Mutating a nanobody against a VapC toxin

The target is a VapC family toxin of a type II toxin-antitoxin system, from an unclassified Daejeonella.

Target sequence: MASKIFLDANVILEYFLKREKQNESRAIFLQIQEGLVRGFTTSSVVQACGYFLIKSVGKETTREILLNMLRYITIIDCGHETVVLALNSIISDPEDAIQYHSALVNNIEFYITFDEDLIKYSASHLPIMTPDKFLNS

Starting nanobody, numbered sequentially rather than by an antibody scheme: QVQLQESGGGLVEAGGSLRLSCLGSGLKKLAGNHGWFRQAPGKEREFVASINHRFRKTNYADSVKGRFTISRDNAKNTVYLQMSSLKPEDTAVYYCAGGGYPSGAVWGQGTQVTVSS

All structures and effects here are computed by a structural model, so they are plausible but have not been measured.

What happens when the nanobody's CDR3 takes the mutation Pro102 to Gly? The proline grazes the target's Asn23, Arg26 and Ala27.

Prediction: Affinity decreases sharply, and the model cannot place the nanobody reliably. Proline restricts the backbone while glycine frees it, so the ring may matter mostly for holding the loop's shape.

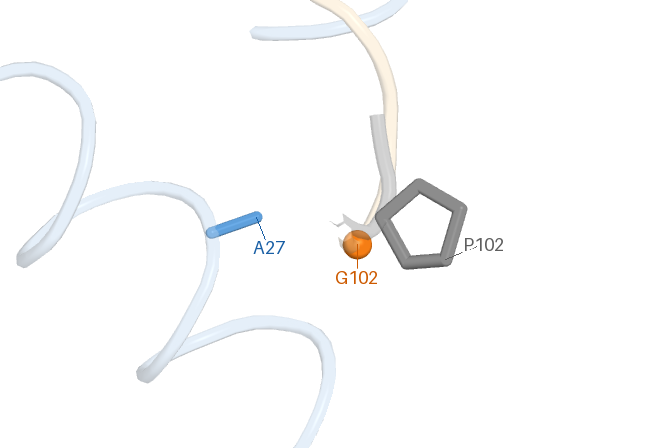
Pro102 to Gly near the target's Ala27, with the old side chain gray, the new one orange and target residues blue. Dashes in these pictures mark polar contacts in a single prediction; the text goes by what most predictions agree on, which may be fewer bonds.

How about Gly104 to Phe, also in CDR3? The glycine's backbone hydrogen bonds to the target's Gln31.

Prediction: This is computed to be strongly unfavorable, with no dependable binding mode. The starting design may not accommodate a ring here without rearranging.

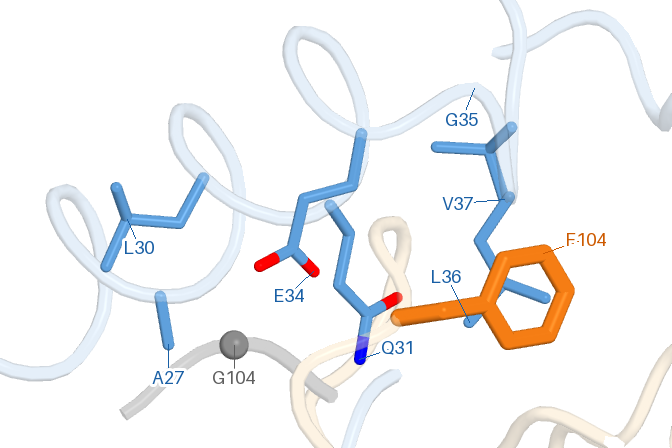
Gly104 to Phe, overlaid on the earlier pose, with target residues including Leu30, Gln31 and Glu34.

What does Asn59 to His do in CDR2? The asparagine rests against the target's Ala2 and hydrogen bonds to Ser3 and Glu109.

Prediction: Affinity increases, and this design becomes the baseline. His59 packs against all three residues and keeps the Glu109 hydrogen bond. The nanobody's Lys57 gains a salt bridge to Glu109, although its Tyr101 stops packing on the target's Asn136. The imidazole probably suits this spot by offering more surface while remaining polar.

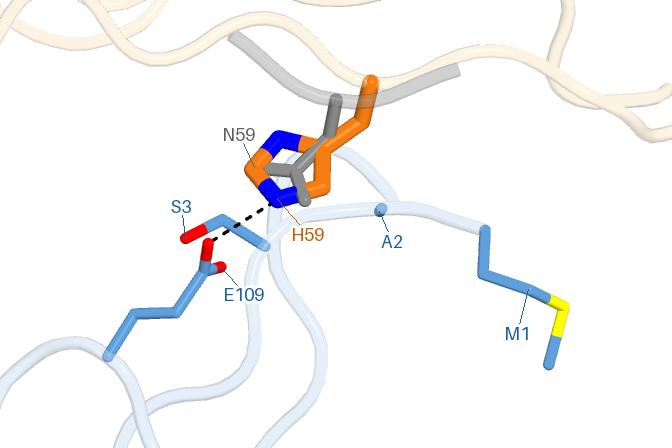
Asn59 to His beside the target's Met1, Ala2, Ser3 and Glu109.

Does the same side chain suit CDR3, as Tyr101 to His? In the baseline, the tyrosine only brushes the target's Ala27, Leu135 and Asn136.

Prediction: The mutation is computed to be unfavorable. His101 hydrogen bonds to the target's Asp132 and packs on Leu135, but the nanobody's Asn52 loses its hydrogen bond to the target's Ser137. That loss may outweigh the local gains.

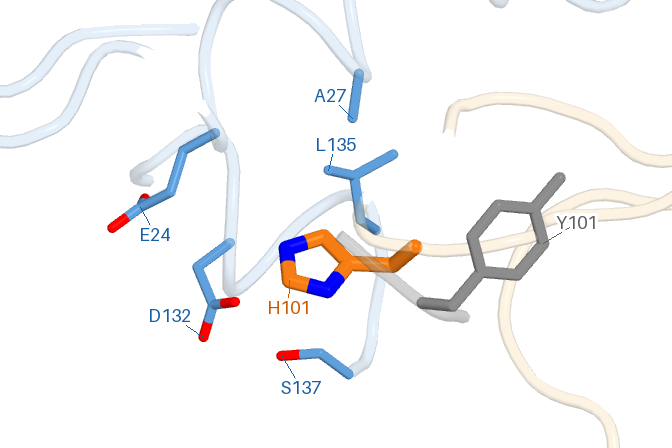
Tyr101 to His near the target's Asp132 and Leu135.

What follows from Asn33 to Trp in CDR1? The asparagine sits against the target's Leu36, Val37 and Phe134.

Prediction: Affinity falls steeply, and no convincing complex emerges. Although these neighbors are hydrophobic, the indole is probably too large for the space between them.

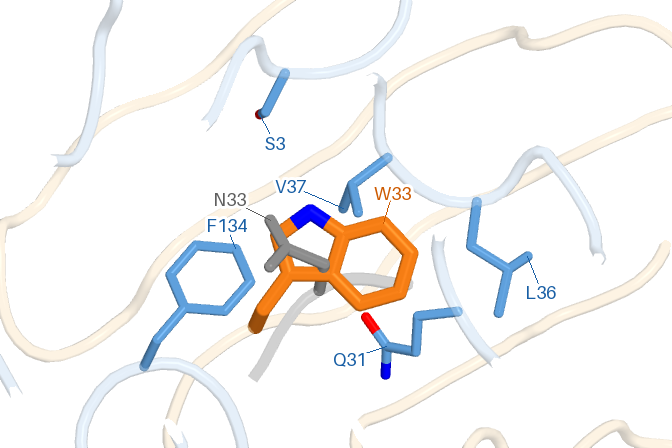
Asn33 to Trp among the target's Leu36, Val37 and Phe134.

What about Phe55 to Tyr in CDR2? The phenylalanine lies against the target's Phe110, Met129 and Ser137.

Prediction: The change is computed to be favorable and joins His59 in the baseline. Tyr55 keeps those contacts and also reaches the target's Pro127, while the salt bridge from the nanobody's Lys57 drops out. The hydroxyl likely helps by extending a ring that already fits this largely hydrophobic patch.

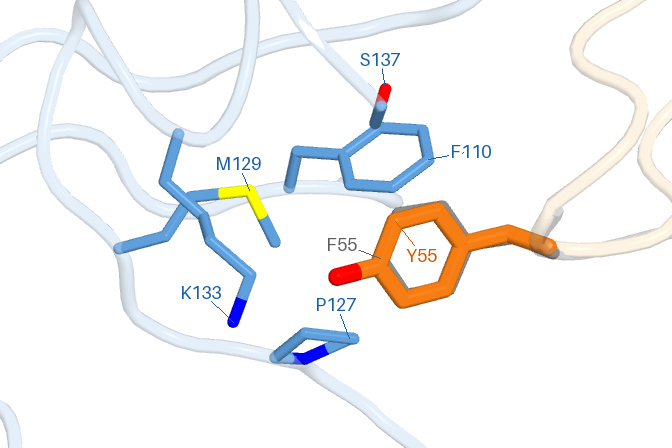
Phe55 to Tyr with the target's Phe110, Pro127, Met129 and Ser137.

How does Asn33 to Leu fare? It puts a nonpolar side chain of similar size where the asparagine meets the target's Leu36, Val37 and Phe134.

Prediction: There is a large decrease in affinity. Leu33 still touches Leu36 and Val37 but misses Phe134. The site seems to need asparagine's flat, polar amide more than added hydrophobicity.

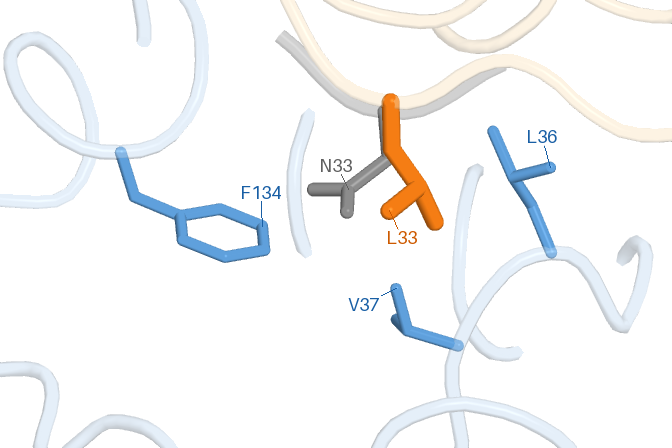
Asn33 to Leu beside the target's Leu36, Val37 and Phe134.

And Asn33 to Asp? This keeps the shape that packs against the target's Leu36, Val37 and Phe134, while adding a negative charge.

Prediction: Affinity decreases, though less than with leucine or tryptophan. Asp33 hydrogen bonds to the target's Ser3 and holds Val37, but gives up Leu36 and Phe134. A carboxylate is probably costly to bury among these nonpolar residues.

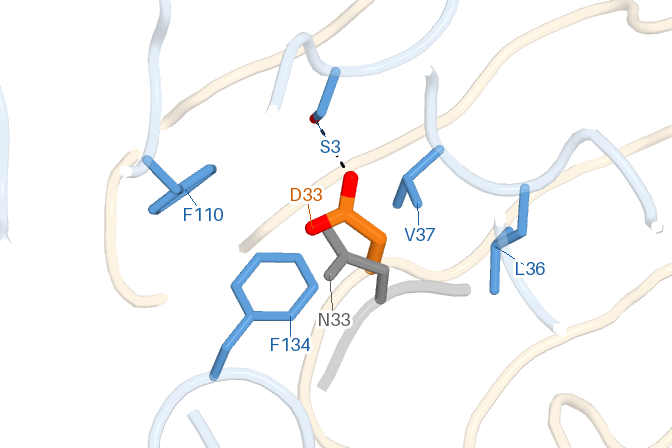
Asn33 to Asp with the target's Ser3, Leu36, Val37 and Phe134.

What is the effect of Gly32 to Arg, next door in CDR1? The glycine skims the target's C-terminal stretch, Phe134 through Ser137.

Prediction: It is computed to be very unfavorable, leaving the nanobody's placement uncertain. With the target so near the backbone, there may be little room for a side chain.

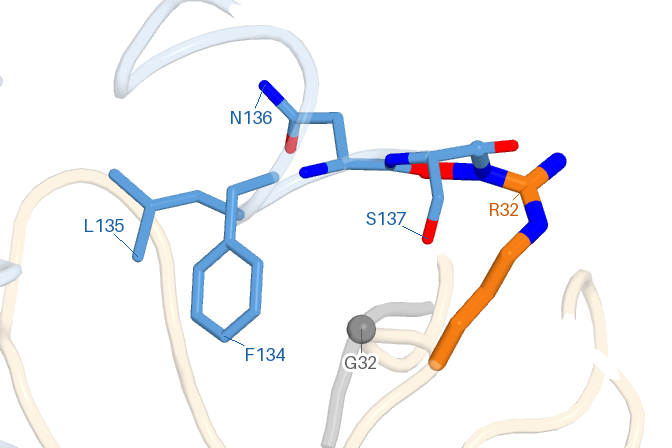
Gly32 to Arg alongside the target's Phe134 through Ser137.

How does CDR2 respond to Arg54 to Tyr? The arginine packs on the target's last residue, Ser137.

Prediction: Affinity drops substantially. Tyr54 still packs on Ser137, and the nanobody gains a hydrogen bond from Lys28 to the target's Asn136 and a salt bridge from Arg45 to the target's Glu34. These contacts do not explain the drop, though a positive charge may be useful near the target's C terminus.

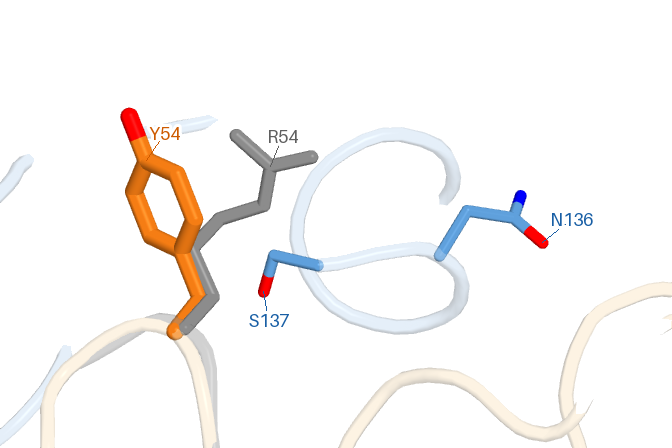
Arg54 to Tyr near the target's Asn136 and Ser137.

What comes of Gly99 to Arg in CDR3? The glycine has no consistent contact with the target.

Prediction: The mutation is computed to be unfavorable. Arg99 packs on the target's Leu135 and hydrogen bonds to its backbone and to Asn136. However, the nanobody's Arg45 loses a hydrogen bond to the backbone of the target's Glu34, and its Tyr101 leaves the target's Glu24. The new contacts may come at the price of shifting the interface.

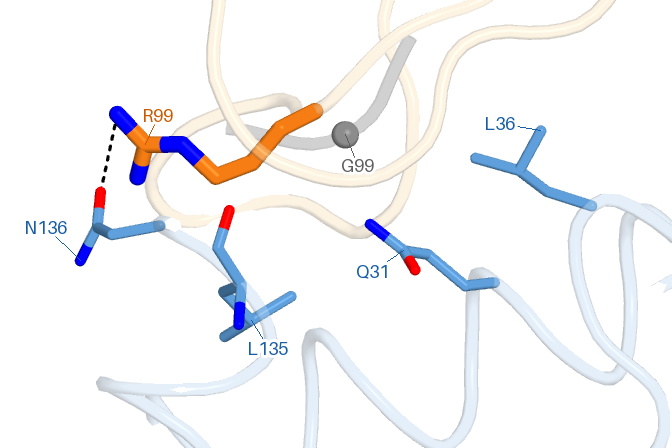
Gly99 to Arg with the target's Gln31, Leu36, Leu135 and Asn136.

What about Gly104 to Glu? In the current baseline, this CDR3 glycine lightly touches the target's Ala27 and Leu30.

Prediction: Affinity decreases greatly, despite a new salt bridge between the nanobody's Arg45 and the target's Glu34. Glu104 merely grazes Leu30, so its charge probably goes unpaired beside a nonpolar part of the helix.

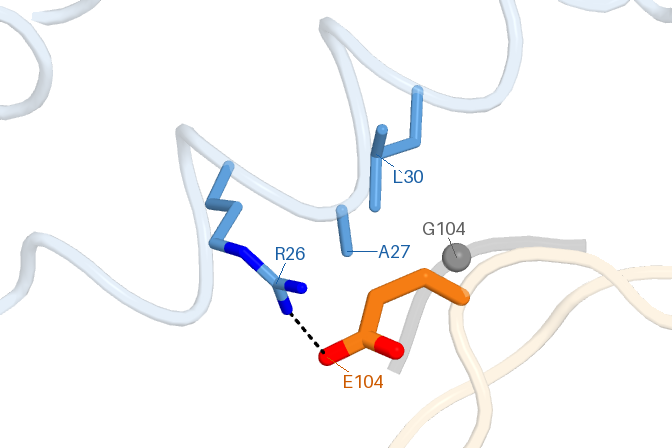
Gly104 to Glu near the target's Arg26, Ala27 and Leu30.

How does Gly100 to Arg play out in the same loop? The glycine makes only glancing contact with the target's Gln31.

Prediction: The effect is computed to be strongly unfavorable. Arg100 touches Gln31 just as faintly, so contacts offer no explanation. The loop may depend on a backbone conformation that glycine adopts more easily.

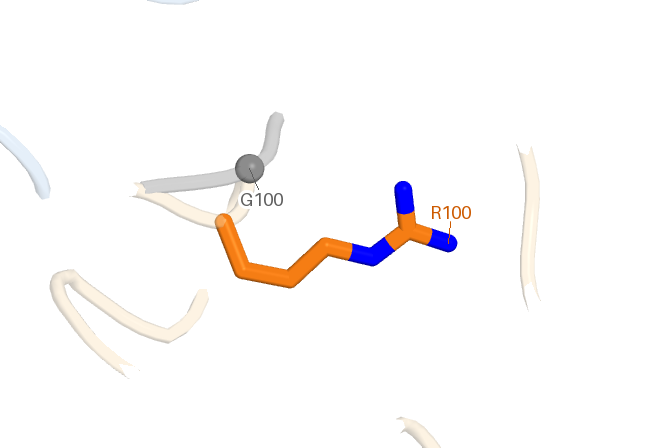
Gly100 to Arg, with no target residue close enough to draw.

What if Ser50 to Ala and Asn52 to Pro in CDR2 are combined with Ala97 to Ser at the base of CDR3? Ser50 brushes the target's Ala2 and Ser3, Asn52 hydrogen bonds to its Ser137, and Ala97 grazes its Leu36.

Prediction: Affinity falls a long way, and the model finds no trustworthy pose. Proline cannot make asparagine's side-chain hydrogen bond and may distort CDR2, but any of the mutations could be responsible.

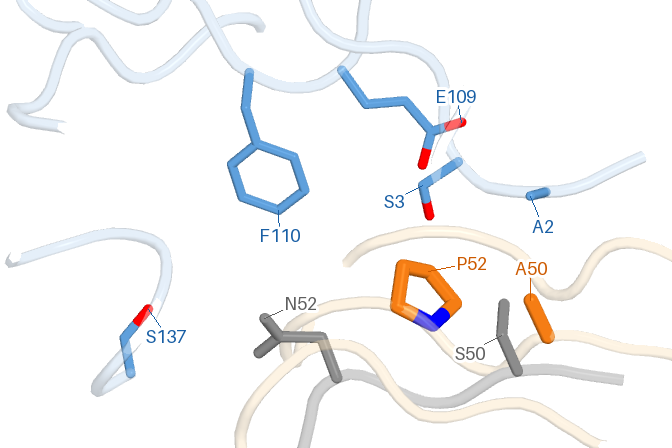
Asn52 to Pro and Ser50 to Ala with the target's Ala2, Ser3, Glu109, Phe110 and Ser137.

How do Arg54 to Leu, Gly99 to Leu and Tyr101 to Thr work together? Arg54 rests on the target's Ser137, Gly99 has no lasting partner, and Tyr101 here packs on the target's Glu24 and Leu135.

Prediction: The set is computed to be highly unfavorable, with no settled docking position. Each site has already given lower predicted affinity with another substitution, so the cause cannot be narrowed down.

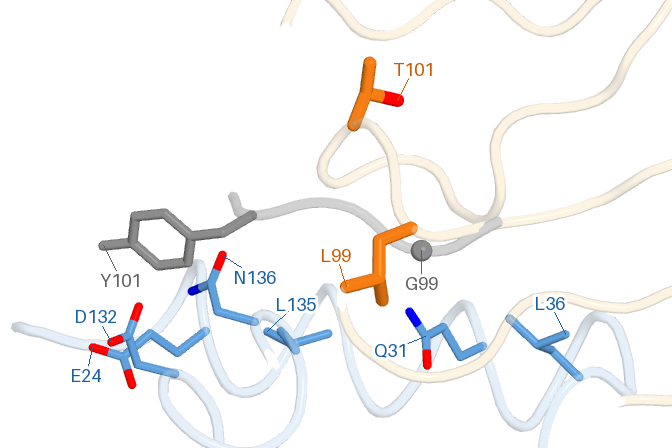
Tyr101 to Thr and Gly99 to Leu, overlaid on the earlier pose, near the target's Glu24, Gln31 and Leu135.

What about Gly32 to Thr in CDR1, with Ser103 to Val and Gly104 to Ser in CDR3? Gly32 skims the target's Phe134 through Ser137, Ser103 has no regular contact, and Gly104 brushes the target's Ala27 and Leu30.

Prediction: Affinity decreases markedly, and the binding mode is unclear. Crowding at position 32 would agree with the arginine result there, but this design does not isolate it.

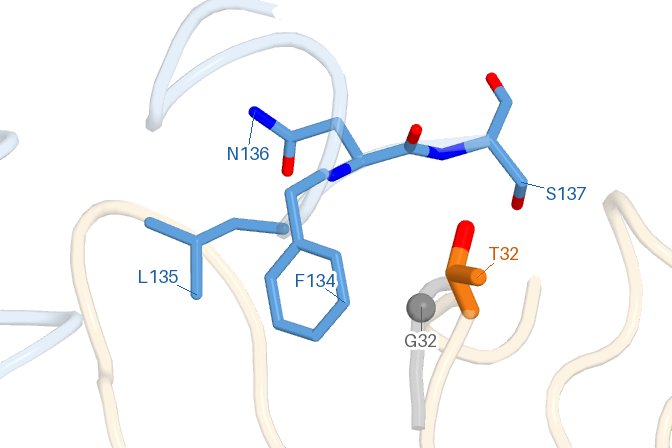
Gly32 to Thr alongside the target's Phe134 through Ser137.

What does Tyr55 to Gly do? The CDR2 tyrosine covers the target's Phe110, Pro127, Met129 and Ser137.

Prediction: A large decrease in affinity follows. Gly55 holds no stable contact, and the interface rearranges. The nanobody's Gly32 and Asn52 hydrogen bond to the target's backbone at Leu135 and Ser137, and its His53 packs on Asn136, while earlier contacts from its Ala31, Arg45 and Asn52 disappear. The ring appears to be an anchor that these new contacts cannot replace.

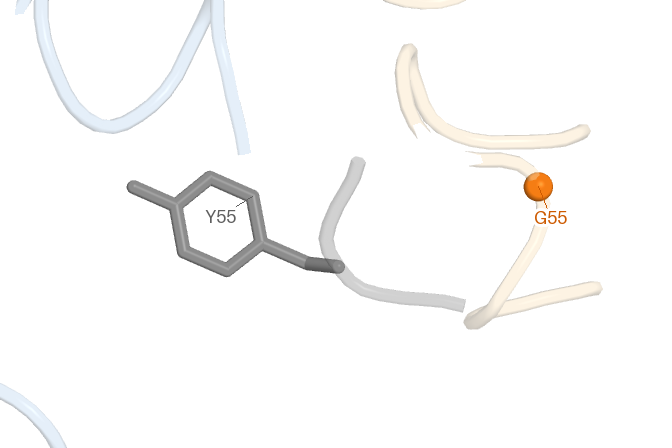
Tyr55 to Gly, with the old nanobody overlaid on the new pose and no target residue close enough to draw.

What happens with Ala31 to Tyr in CDR1, plus Ala97 to Leu and Gly104 to Phe in CDR3? Ala31 packs on the target's Asn136, Ala97 grazes its Leu36, and Gly104 lightly touches its Ala27 and Leu30.

Prediction: The combination is computed to be favorable and becomes the baseline. Tyr31 stays on Asn136, and Leu97 packs against Leu36. Phe104 lies on the target's Leu135 and Asn136, with a backbone hydrogen bond to the target's Gln31. The nanobody's Asn33 also bonds to Gln31, while its Arg45 and Tyr101 let go of the target's Glu34 and Glu24.

Fuller hydrophobic packing is a plausible reason, but no single mutation can take the credit. Phe104 alone was computed to be strongly unfavorable in the starting design, so its effect probably depends on the other changes.

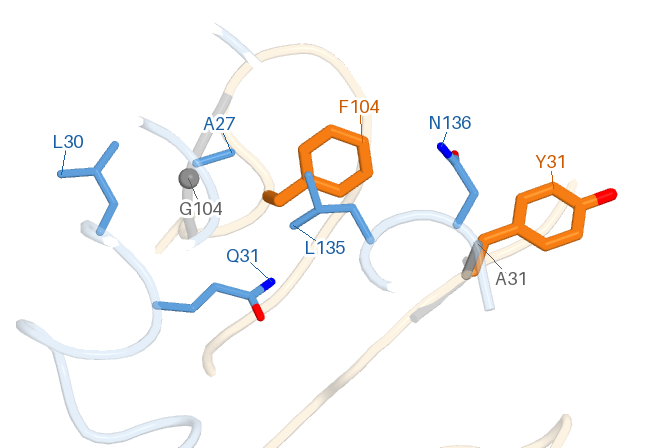
Gly104 to Phe and Ala31 to Tyr near the target's Gln31, Leu135 and Asn136.

This design is the best overall, with a confidently modelled interface and much higher predicted affinity than the start. It carries Ala31 to Tyr, Phe55 to Tyr, Asn59 to His, Ala97 to Leu and Gly104 to Phe.

Final sequence: QVQLQESGGGLVEAGGSLRLSCLGSGLKKLYGNHGWFRQAPGKEREFVASINHRYRKTHYADSVKGRFTISRDNAKNTVYLQMSSLKPEDTAVYYCLGGGYPSFAVWGQGTQVTVSS

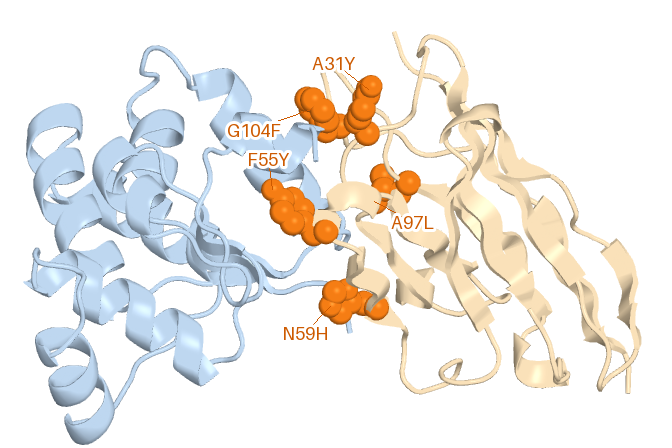
The final complex, with the target pale blue, the nanobody pale orange and the mutated side chains as orange spheres.

For this target, the predictions favor an aromatic at nanobody position 55, preferably tyrosine, over the target's Phe110 and Met129, and a polar ring at 59, where histidine meets the target's N terminus and Glu109. They favor the small, neutral Asn33 against the target's Leu36 and Phe134, and retaining Asn52 and Arg54 at its Ser137. Tyr31, Leu97 and Phe104 are supported only as a group, packing on the target's Leu36, Leu135 and Asn136. The nanobody's Lys57 pairs with the target's Glu109, and framework residues Phe37, Phe47, Tyr60 and Trp107 complete the modelled interface.

The predictions argue against removing the ring at 55, adding bulk or charge at 33, placing glutamate at 104, or swapping Gly32, Gly99 or Gly100 for arginine. They also favor leaving Tyr101 and Pro102 in place, even though neither is a main contact in the final model.